A phenylalanine in a loop of the target, a transferase from Streptomyces, lies at the centre of this site, where side chains from two helices of a 71-residue minibinder meet it.

Target sequence: MHDQRERTGPAHAEVAEVWPRDGRIRVIGHAVGAPSGTGTLVVRLRGAEDTELRLPAEGRDTRFEAAVPLAELAAATPDGERVWDLYLAPDGHDGTLRLGRHLDDVRGKKKIFTYPAQRAAGREFEPYYTVQDNLSIACDRGGGR

Starting binder: MEEELRRLREAARRMSPEEQREALRDVIRENGDDPEYVRRAFKILQKYGRYYSFEEQKKLYRIYQRYLRSR

Predicted structure:
């Protein structure tokens, strides 16, 4: 029996590639602590957990690939500075895996690695690493933690 | 200096990861006495040409790290 509250420990979705271009944010990585990367990319509005987008995650073994279309993200983003957190929900797995980059020797990724922003529907979207080295998308500013 | 960085930003979008590393090495070789310029060049290359894979982003960062340690 697996408790969902343990998802942020050793289990997560390890990010390998981020492609913020062409009106979307495409992510590629692999599931850690789950047998499959196939499932759903869950894009959850921070501070409003009922608000989420669910997008297909195509997988092969633990590898996954998914894309967040910015038009859909913009349509769902309330006014003001907002943050969307990214999770993988593998098929047949209880709970979600937080997208982040943890299996390397570089810490403090928020201050080292930045991505270009893209505009959609008058809003500006930028993927970034949180202070915990997780992957999120900021709308209309740096997004905080 | 500003015009050179502007040209670098424009060029970075077309560079392969290997070209980015070479560009940063060139900047360090030619401008190593100006750490602010080197820092700005690294950030341009990292931001506009490094988002393909984390491993390539890390290789670029290692070149910059090595420069910082050598000062």
């Amino acid at each position: 029996m697996h408790d969902q509250r343990e998802r942020t420990g050793p289990a997560h979705a390890e990010v390998a590639e981020v492609w913020p271009r062409d009106g979307r944010i495409r992510v590629i990585g692999h599931a850690v602590g789950a047998p499959s990367g196939t499932g759903t990319l869950v894009v959850r509005l921070r501070g409003a957990e009922d608000t989420e987008l669910r997008l297909p995650a195509e997988g092969r073994d633990t590898r996954f690939e998914a894309a967040v279309p910015l038009a859909e993200l913009a349509a769902a983003t309330p006014d003001g500075e907002r943050v969307w957190d990214l999770y993988l929900a593998p098929d047949g797995h209880d709970g979600t895996l937080r997208l982040g980059r943890h299996l390397d020797d570089v810490r403090g990724k928020k201050k080292i690695f930045t991505y270009p922003a893209q505009r959609a529907a008058g809003r500006e979207f930028e993927p970034y690493y949180t202070v915990q080295d997780n992957l999120s998308i900021a709308c209309d500013r740096g997004g905080g933690r | 200096m500003e015009e050179e960085l502007r040209r670098l930003r424009e060029a970075a979008r077309r560079m392969s990861p290997e070209e980015q590393r070479e560009a940063l090495r060139d900047v360090i070789r030619e401008n190593g006495d100006d750490p602010e310029y080197v820092r700005r060049a690294f950030k341009i290359l990292q931001k506009y040409g490094r988002y393909y894979s984390f491993e390539e982003q890390k290789k670029l960062y290692r070149i910059y790290q090595r420069y910082l340690r050598s000062r």

That residue is target F113. Binder helix 3 runs along target K111 to P116, hydrogen bonding to its backbone. The binder loop that follows lies against the target strand from A16 to R21, and helix 4 covers F113 while forming salt bridges with target R101 and D105. Every structure and every effect on binding described here comes from computation, not from experiment. Each mutant is compared with its parent, the best design so far.

With K47L, in helix 3, the binder is expected to bind less tightly. The parent's lysine rests against target Y115 and P116. Leucine might seem a good match for those rings, but it is shorter, branched and uncharged, and the mutant cannot be placed reliably on the target. K47 stays.

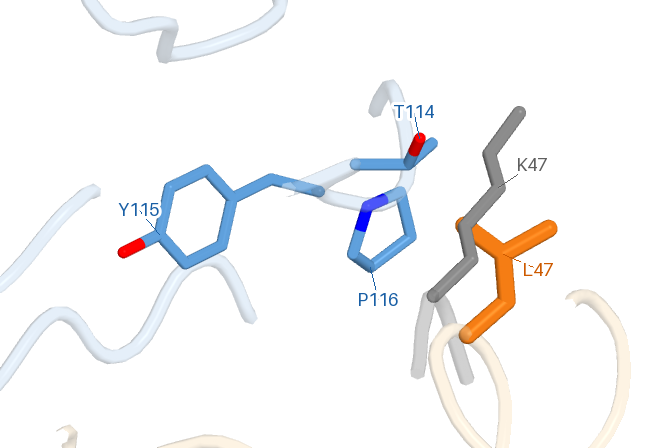
Binder K47L, with the old side chain in gray, the new one in orange, and target T114, Y115 and P116 in blue. Each close-up shows one of several predicted models, with close polar atoms joined by dashes; the discussion ignores those that don't recur across predictions.

The binder is changed by K47R, and what follows for predicted binding is a large impairment. Arginine keeps the positive charge, yet the contact with target Y115 and P116 gives way to an uncertain pose. Charge alone is apparently not enough here, and the parent is retained.

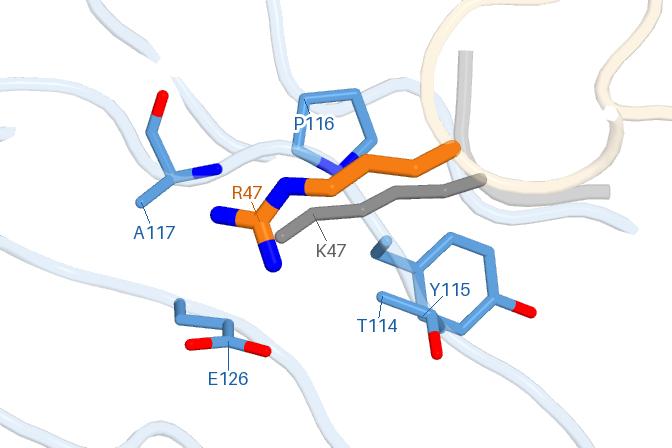
Binder K47R beside target Y115, P116, A117 and E126.

Should K47Q be adopted, the target is predicted to be held far more weakly. Glutamine offers target Y115 and P116 a shorter aliphatic stem and a neutral tip, and no dependable complex emerges. Lysine may suit this spot by combining reach, slenderness and charge, and it is kept.

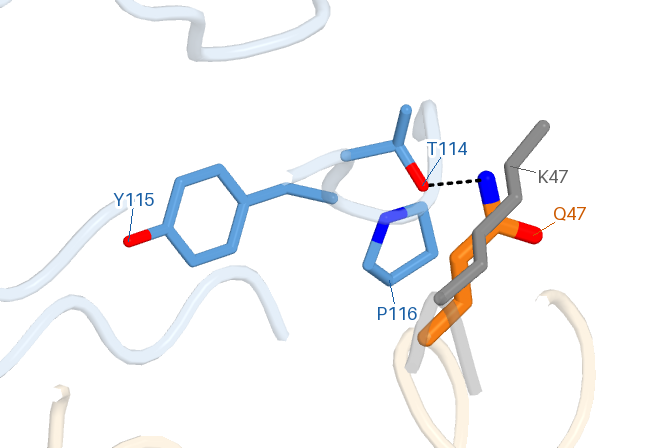
Binder K47Q beside target T114, Y115 and P116.

Introducing Y51I, in the binder loop, is predicted to raise binding. The tyrosine lies against target P20, Y115 and P116 and shares a backbone hydrogen bond with V18, whereas isoleucine makes no lasting contact. The gains are nearby: binder Y52 reaches target R21, and binder Q57 touches and hydrogen bonds to target Y115, although binder Y48 leaves P116. Removing the ring may let its neighbours settle more favorably. This mutant becomes the parent.

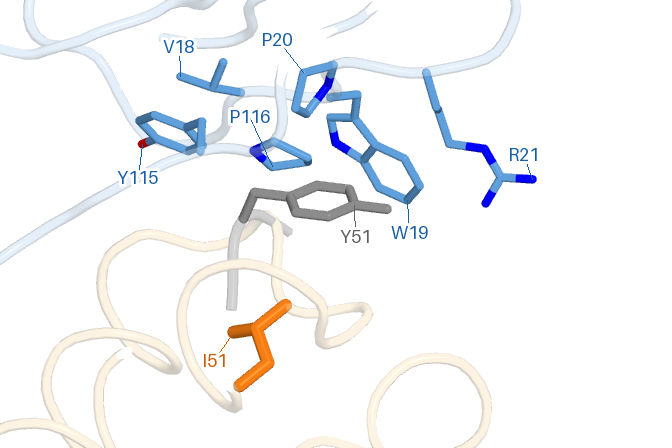
Binder Y51I with target V18 to R21, Y115 and P116.

Here Y61A, in helix 4, sharply lowers computed binding. The parent's ring covers a hydrophobic patch made of target V106, I112 and F113. A methyl group is probably too small to span it, and the mutant has no well-defined pose. Y61 stays.

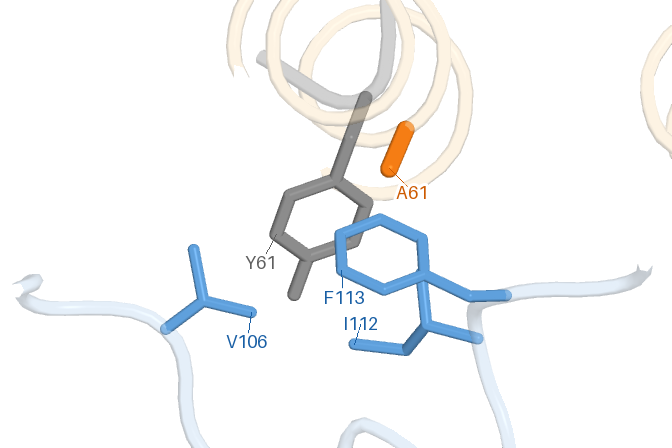
Binder Y61A facing target V106, I112 and F113.

With R62M, the binder is expected to bind much less tightly. This helix 4 arginine forms a salt bridge with target D105. Methionine is long but neutral, and the mutant's placement is uncertain, which suggests that the charge pair helps to position the helix. The substitution is dropped.

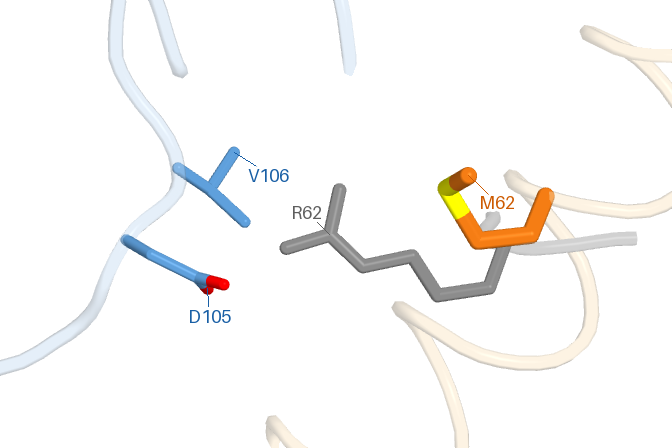
Binder R62M near target D105 and V106.

The binder is changed by K47Y, and the predicted consequence is severely impaired binding. In the current parent, K47 lies along target T114, Y115 and P116. A rigid ring may be unable to follow that stretch as a flexible chain does, though there is no trustworthy pose to confirm this. The parent stands.

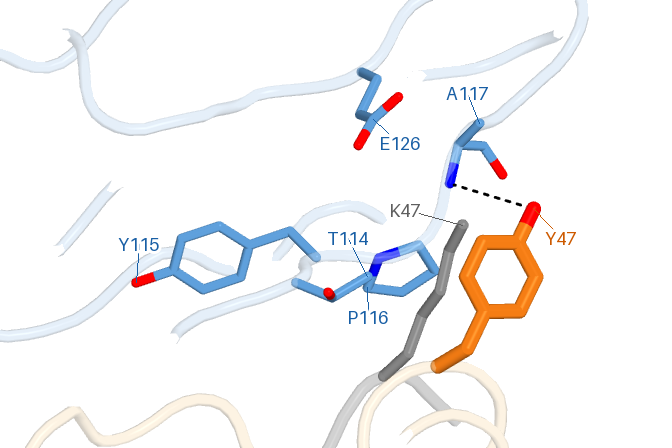
Binder K47Y with target T114 to A117 and E126.

Should K47M be adopted, the modelled hold on the target is far weaker. Methionine comes close to lysine in shape, but it yields no reliable arrangement against target T114 to P116. Taken with the arginine mutant, this suggests that the position needs both the slim chain and its charged amine. K47 remains.

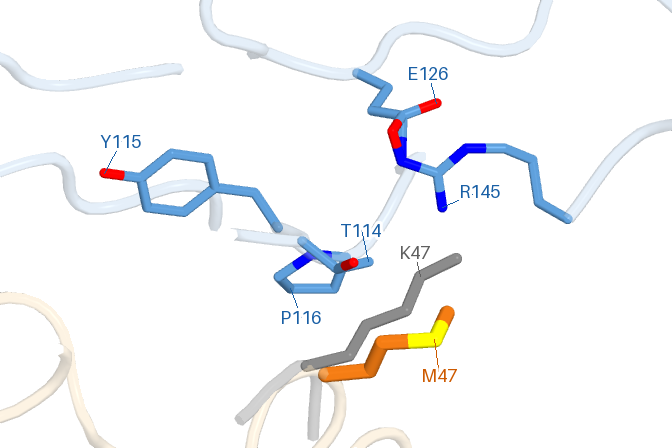
Binder K47M with target T114 to P116, E126 and R145.

Introducing F42E, in helix 3, is expected to lower binding greatly. The phenylalanine only grazes target I112, so direct contact hardly explains the size of the loss, and the mutant's pose is unresolved. A carboxylate may be poorly tolerated beside that nonpolar residue, or the ring may support the binder's own fold. F42 is kept.

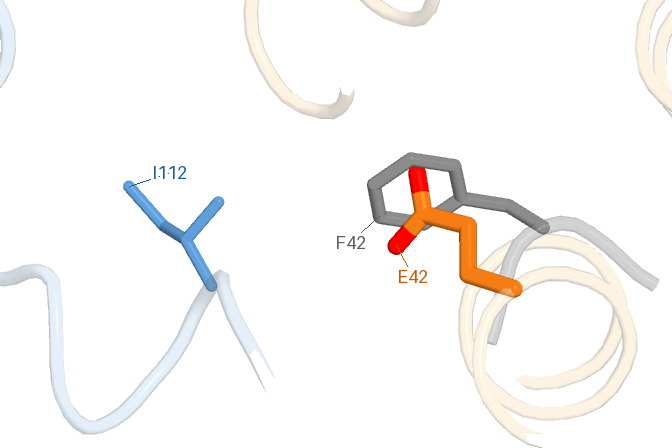
Binder F42E, laid onto the parent's pose, beside target I112.

Here Q57I, in helix 4, lowers predicted binding by a wide margin. Glutamine sits against target F113 and Y115 and hydrogen bonds to the latter. Isoleucine cannot make that bond, and its branch near the backbone may fit badly. No convincing complex results, and the parent is unchanged.

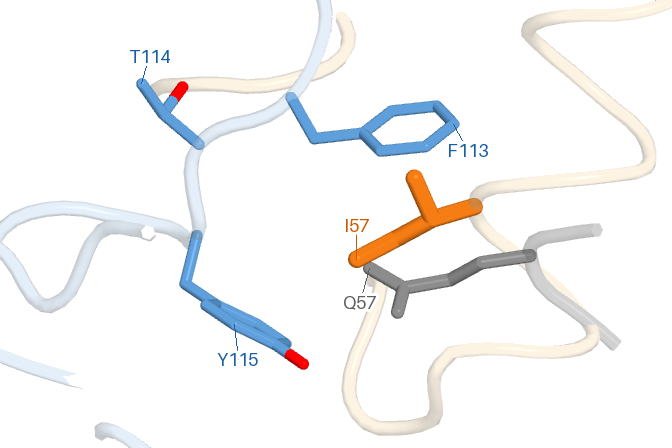
Binder Q57I beside target F113, T114 and Y115.

With F54L, the binder is expected to bind far less tightly. At the start of helix 4, F54 nestles among target R101, D104, K109 and F113, while its backbone hydrogen bonds to that of A16. The leucine mutant finds no clear seat, so the broad, flat ring probably matters beyond simple hydrophobicity. F54 stays.

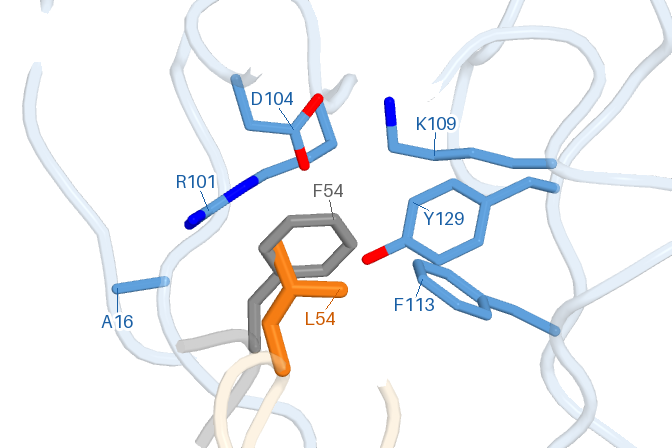
Binder F54L among target A16, R101, D104, K109, F113 and Y129.

The binder is changed by Q57K, and what follows for predicted binding is a large enhancement. Lysine still lies against target F113 and Y115, but its hydrogen bond goes to the backbone of T114 in place of Y115. Binder F42 now rests on target I112, and binder F54 exchanges target D104 for Y129, while binder Q46 loses a bond to the target I112 backbone. Lysine plausibly fits because its stem can cross the rings and deliver an amine to a backbone carbonyl. Q57K joins Y51I in the new parent.

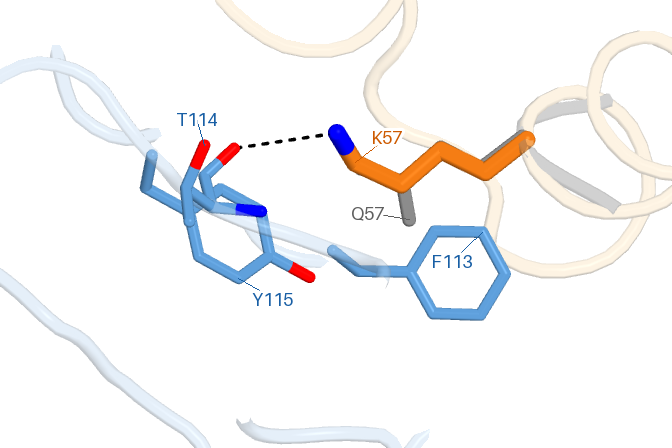
Binder Q57K beside target F113, T114 and Y115.

Should K57F be adopted, the target is predicted to be held much more weakly. Phenylalanine touches target I112 and F113 but gives up Y115 and the T114 backbone bond. The binder shifts: its K43 loses a hydrogen bond to the target I112 backbone, its Q46 loses one to T114, and its K47 comes off T114. A polar tip at position 57 thus seems to help keep helix 3 in register. K57 is retained.

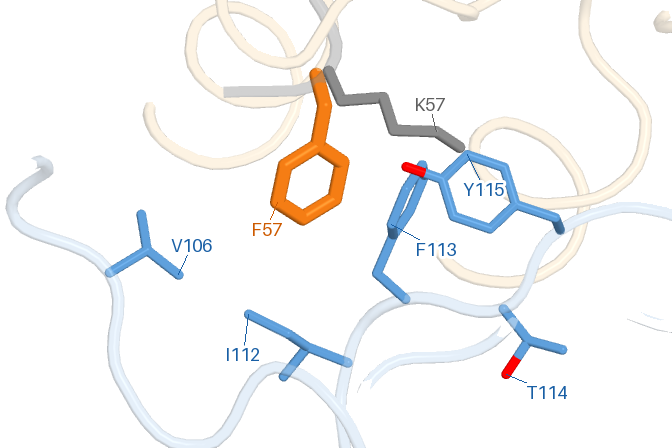
Binder K57F with target V106 and I112 to Y115.

Introducing K58E, in helix 4, is expected to lower binding. Lysine pairs with target D105 and leans on V106, whereas glutamate brings a negative charge close to D104 and D105, where it is probably repelled. Binder K47 gains a salt bridge with target E126, but binder K43 and Q46 lose their bonds to the backbone of target I112 and T114, respectively, and Q46 leaves F113. The parent stands.

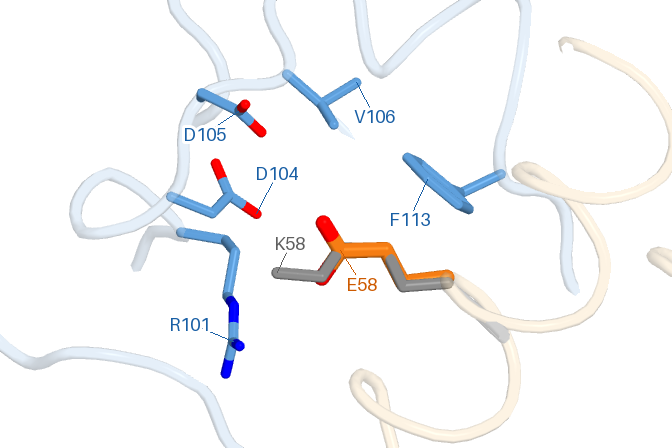
Binder K58E near target R101, D104, D105, V106 and F113.

Here K58N lowers modelled binding. Asparagine touches target F113 in place of D105 and V106. Binder K47 pairs with target E126 and binder S53 meets E17, but binder F42 slips off I112, and the same K43 and Q46 bonds disappear. Since a neutral residue also falls short, the positive charge itself appears useful. K58 stays.

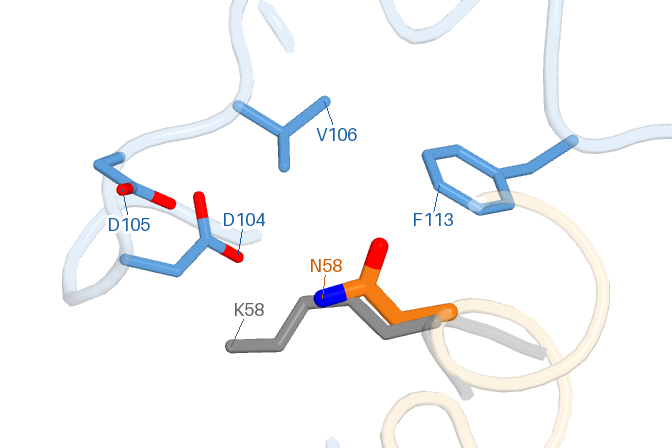
Binder K58N near target D104, D105, V106 and F113.

With Y52M, in the loop, the binder is expected to bind much less tightly. In this parent, Y52 stretches along target V18, W19, P20 and R21, with a main-chain hydrogen bond to V18 and a further bond to R21. Methionine keeps only the W19 contact, presumably because it lacks both the flat surface and the hydroxyl. It is not carried forward.

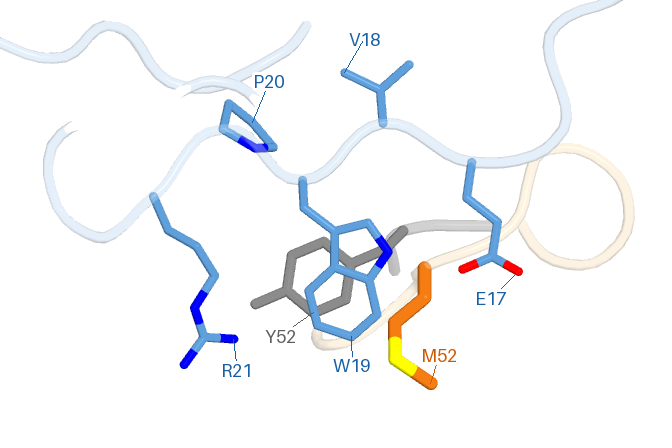
Binder Y52M along target E17 to R21.

The binder is changed by Y52V, and computed binding is heavily impaired. Valine preserves the backbone bond to target V18 and touches V18 and W19, but does not reach P20 or R21. Backbone pairing therefore seems insufficient without the longer side chain. Y52 is kept.

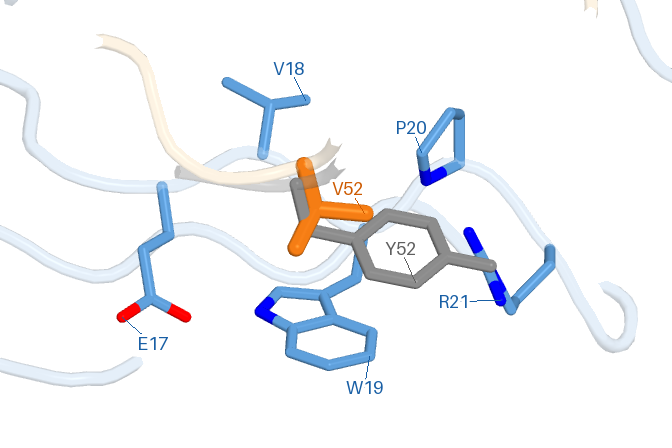
Binder Y52V along target E17 to R21.

Should Q20A be adopted, the target is predicted to be held more tightly. This position is in binder helix 2, and neither glutamine nor alanine has a persistent contact with the target. Elsewhere, binder S53 comes to rest on target E17. Alanine may stabilize the helix, but the contacts do not establish a cause. The mutant becomes the parent.

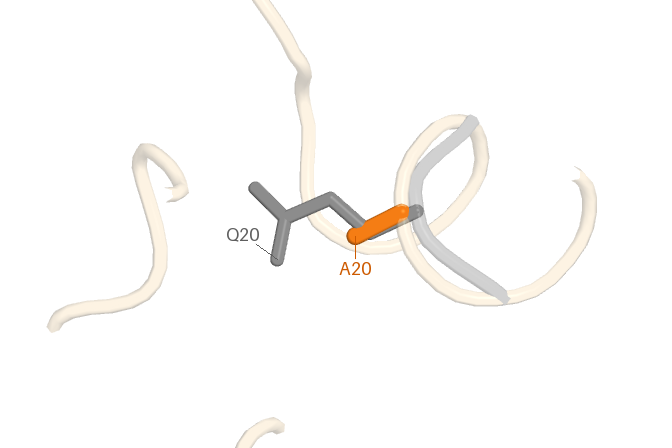
Binder Q20A, with no target residue close enough to be drawn.

Introducing R50D, in the binder loop, is predicted to lower binding steeply. Arginine sits near the like charge of target R21, and aspartate turns that into a salt bridge, while binder S53 loses target E17. These contacts explain the result poorly, and a change in the loop's shape may outweigh the new charge pair. R50 stays.

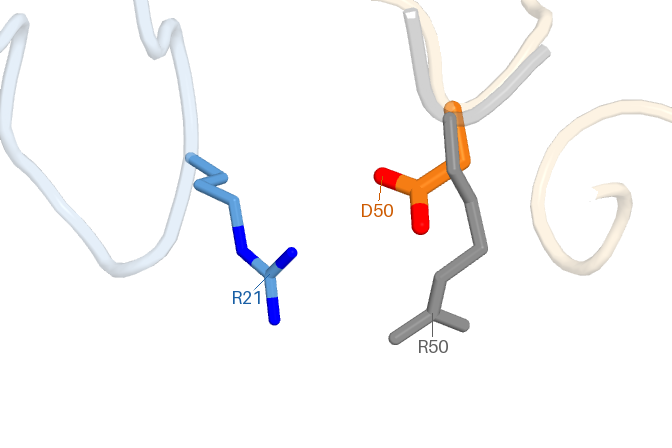
Binder R50D beside target R21.

The best design overall carries Q20A, Y51I and Q57K. Its interface is modelled with confidence, and it is predicted to bind far better than the starting binder.

Final binder: MEEELRRLREAARRMSPEEAREALRDVIRENGDDPEYVRRAFKILQKYGRIYSFEEKKKLYRIYQRYLRSR

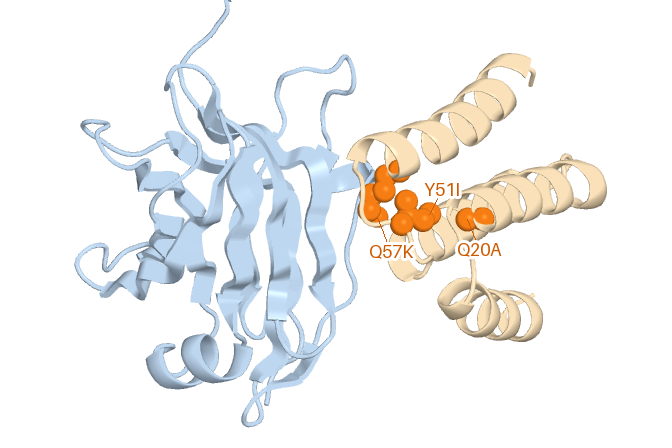
The whole final complex, with the target in pale blue, the binder in pale orange, and side chains that differ from the start as orange spheres.

The predictions favor a binder that brings aromatic rings to this target: F54 between target F113, R101, K109 and Y129, Y61 over target V106, I112 and F113, and Y52 along the target strand from V18 to R21. Binder F42 is also worth keeping beside target I112. Along the target loop from K111 to P116, they favor flexible side chains with polar tips. Binder K43, Q46 and K57 hydrogen bond to its backbone, and lysine outperforms every alternative tried at binder positions 47 and 57. Opposite target D105, positive charges are preferred at binder positions 58 and 62.

The changes to avoid, on these predictions, are shrinking the rings at binder positions 52, 54 and 61, placing a purely hydrophobic residue at 47 or 57, and putting an acid at 42, 50 or 58, even where it offers a salt bridge. Not every position needs to touch the target: isoleucine at 51 and alanine at 20 both improve predicted binding without a lasting contact of their own.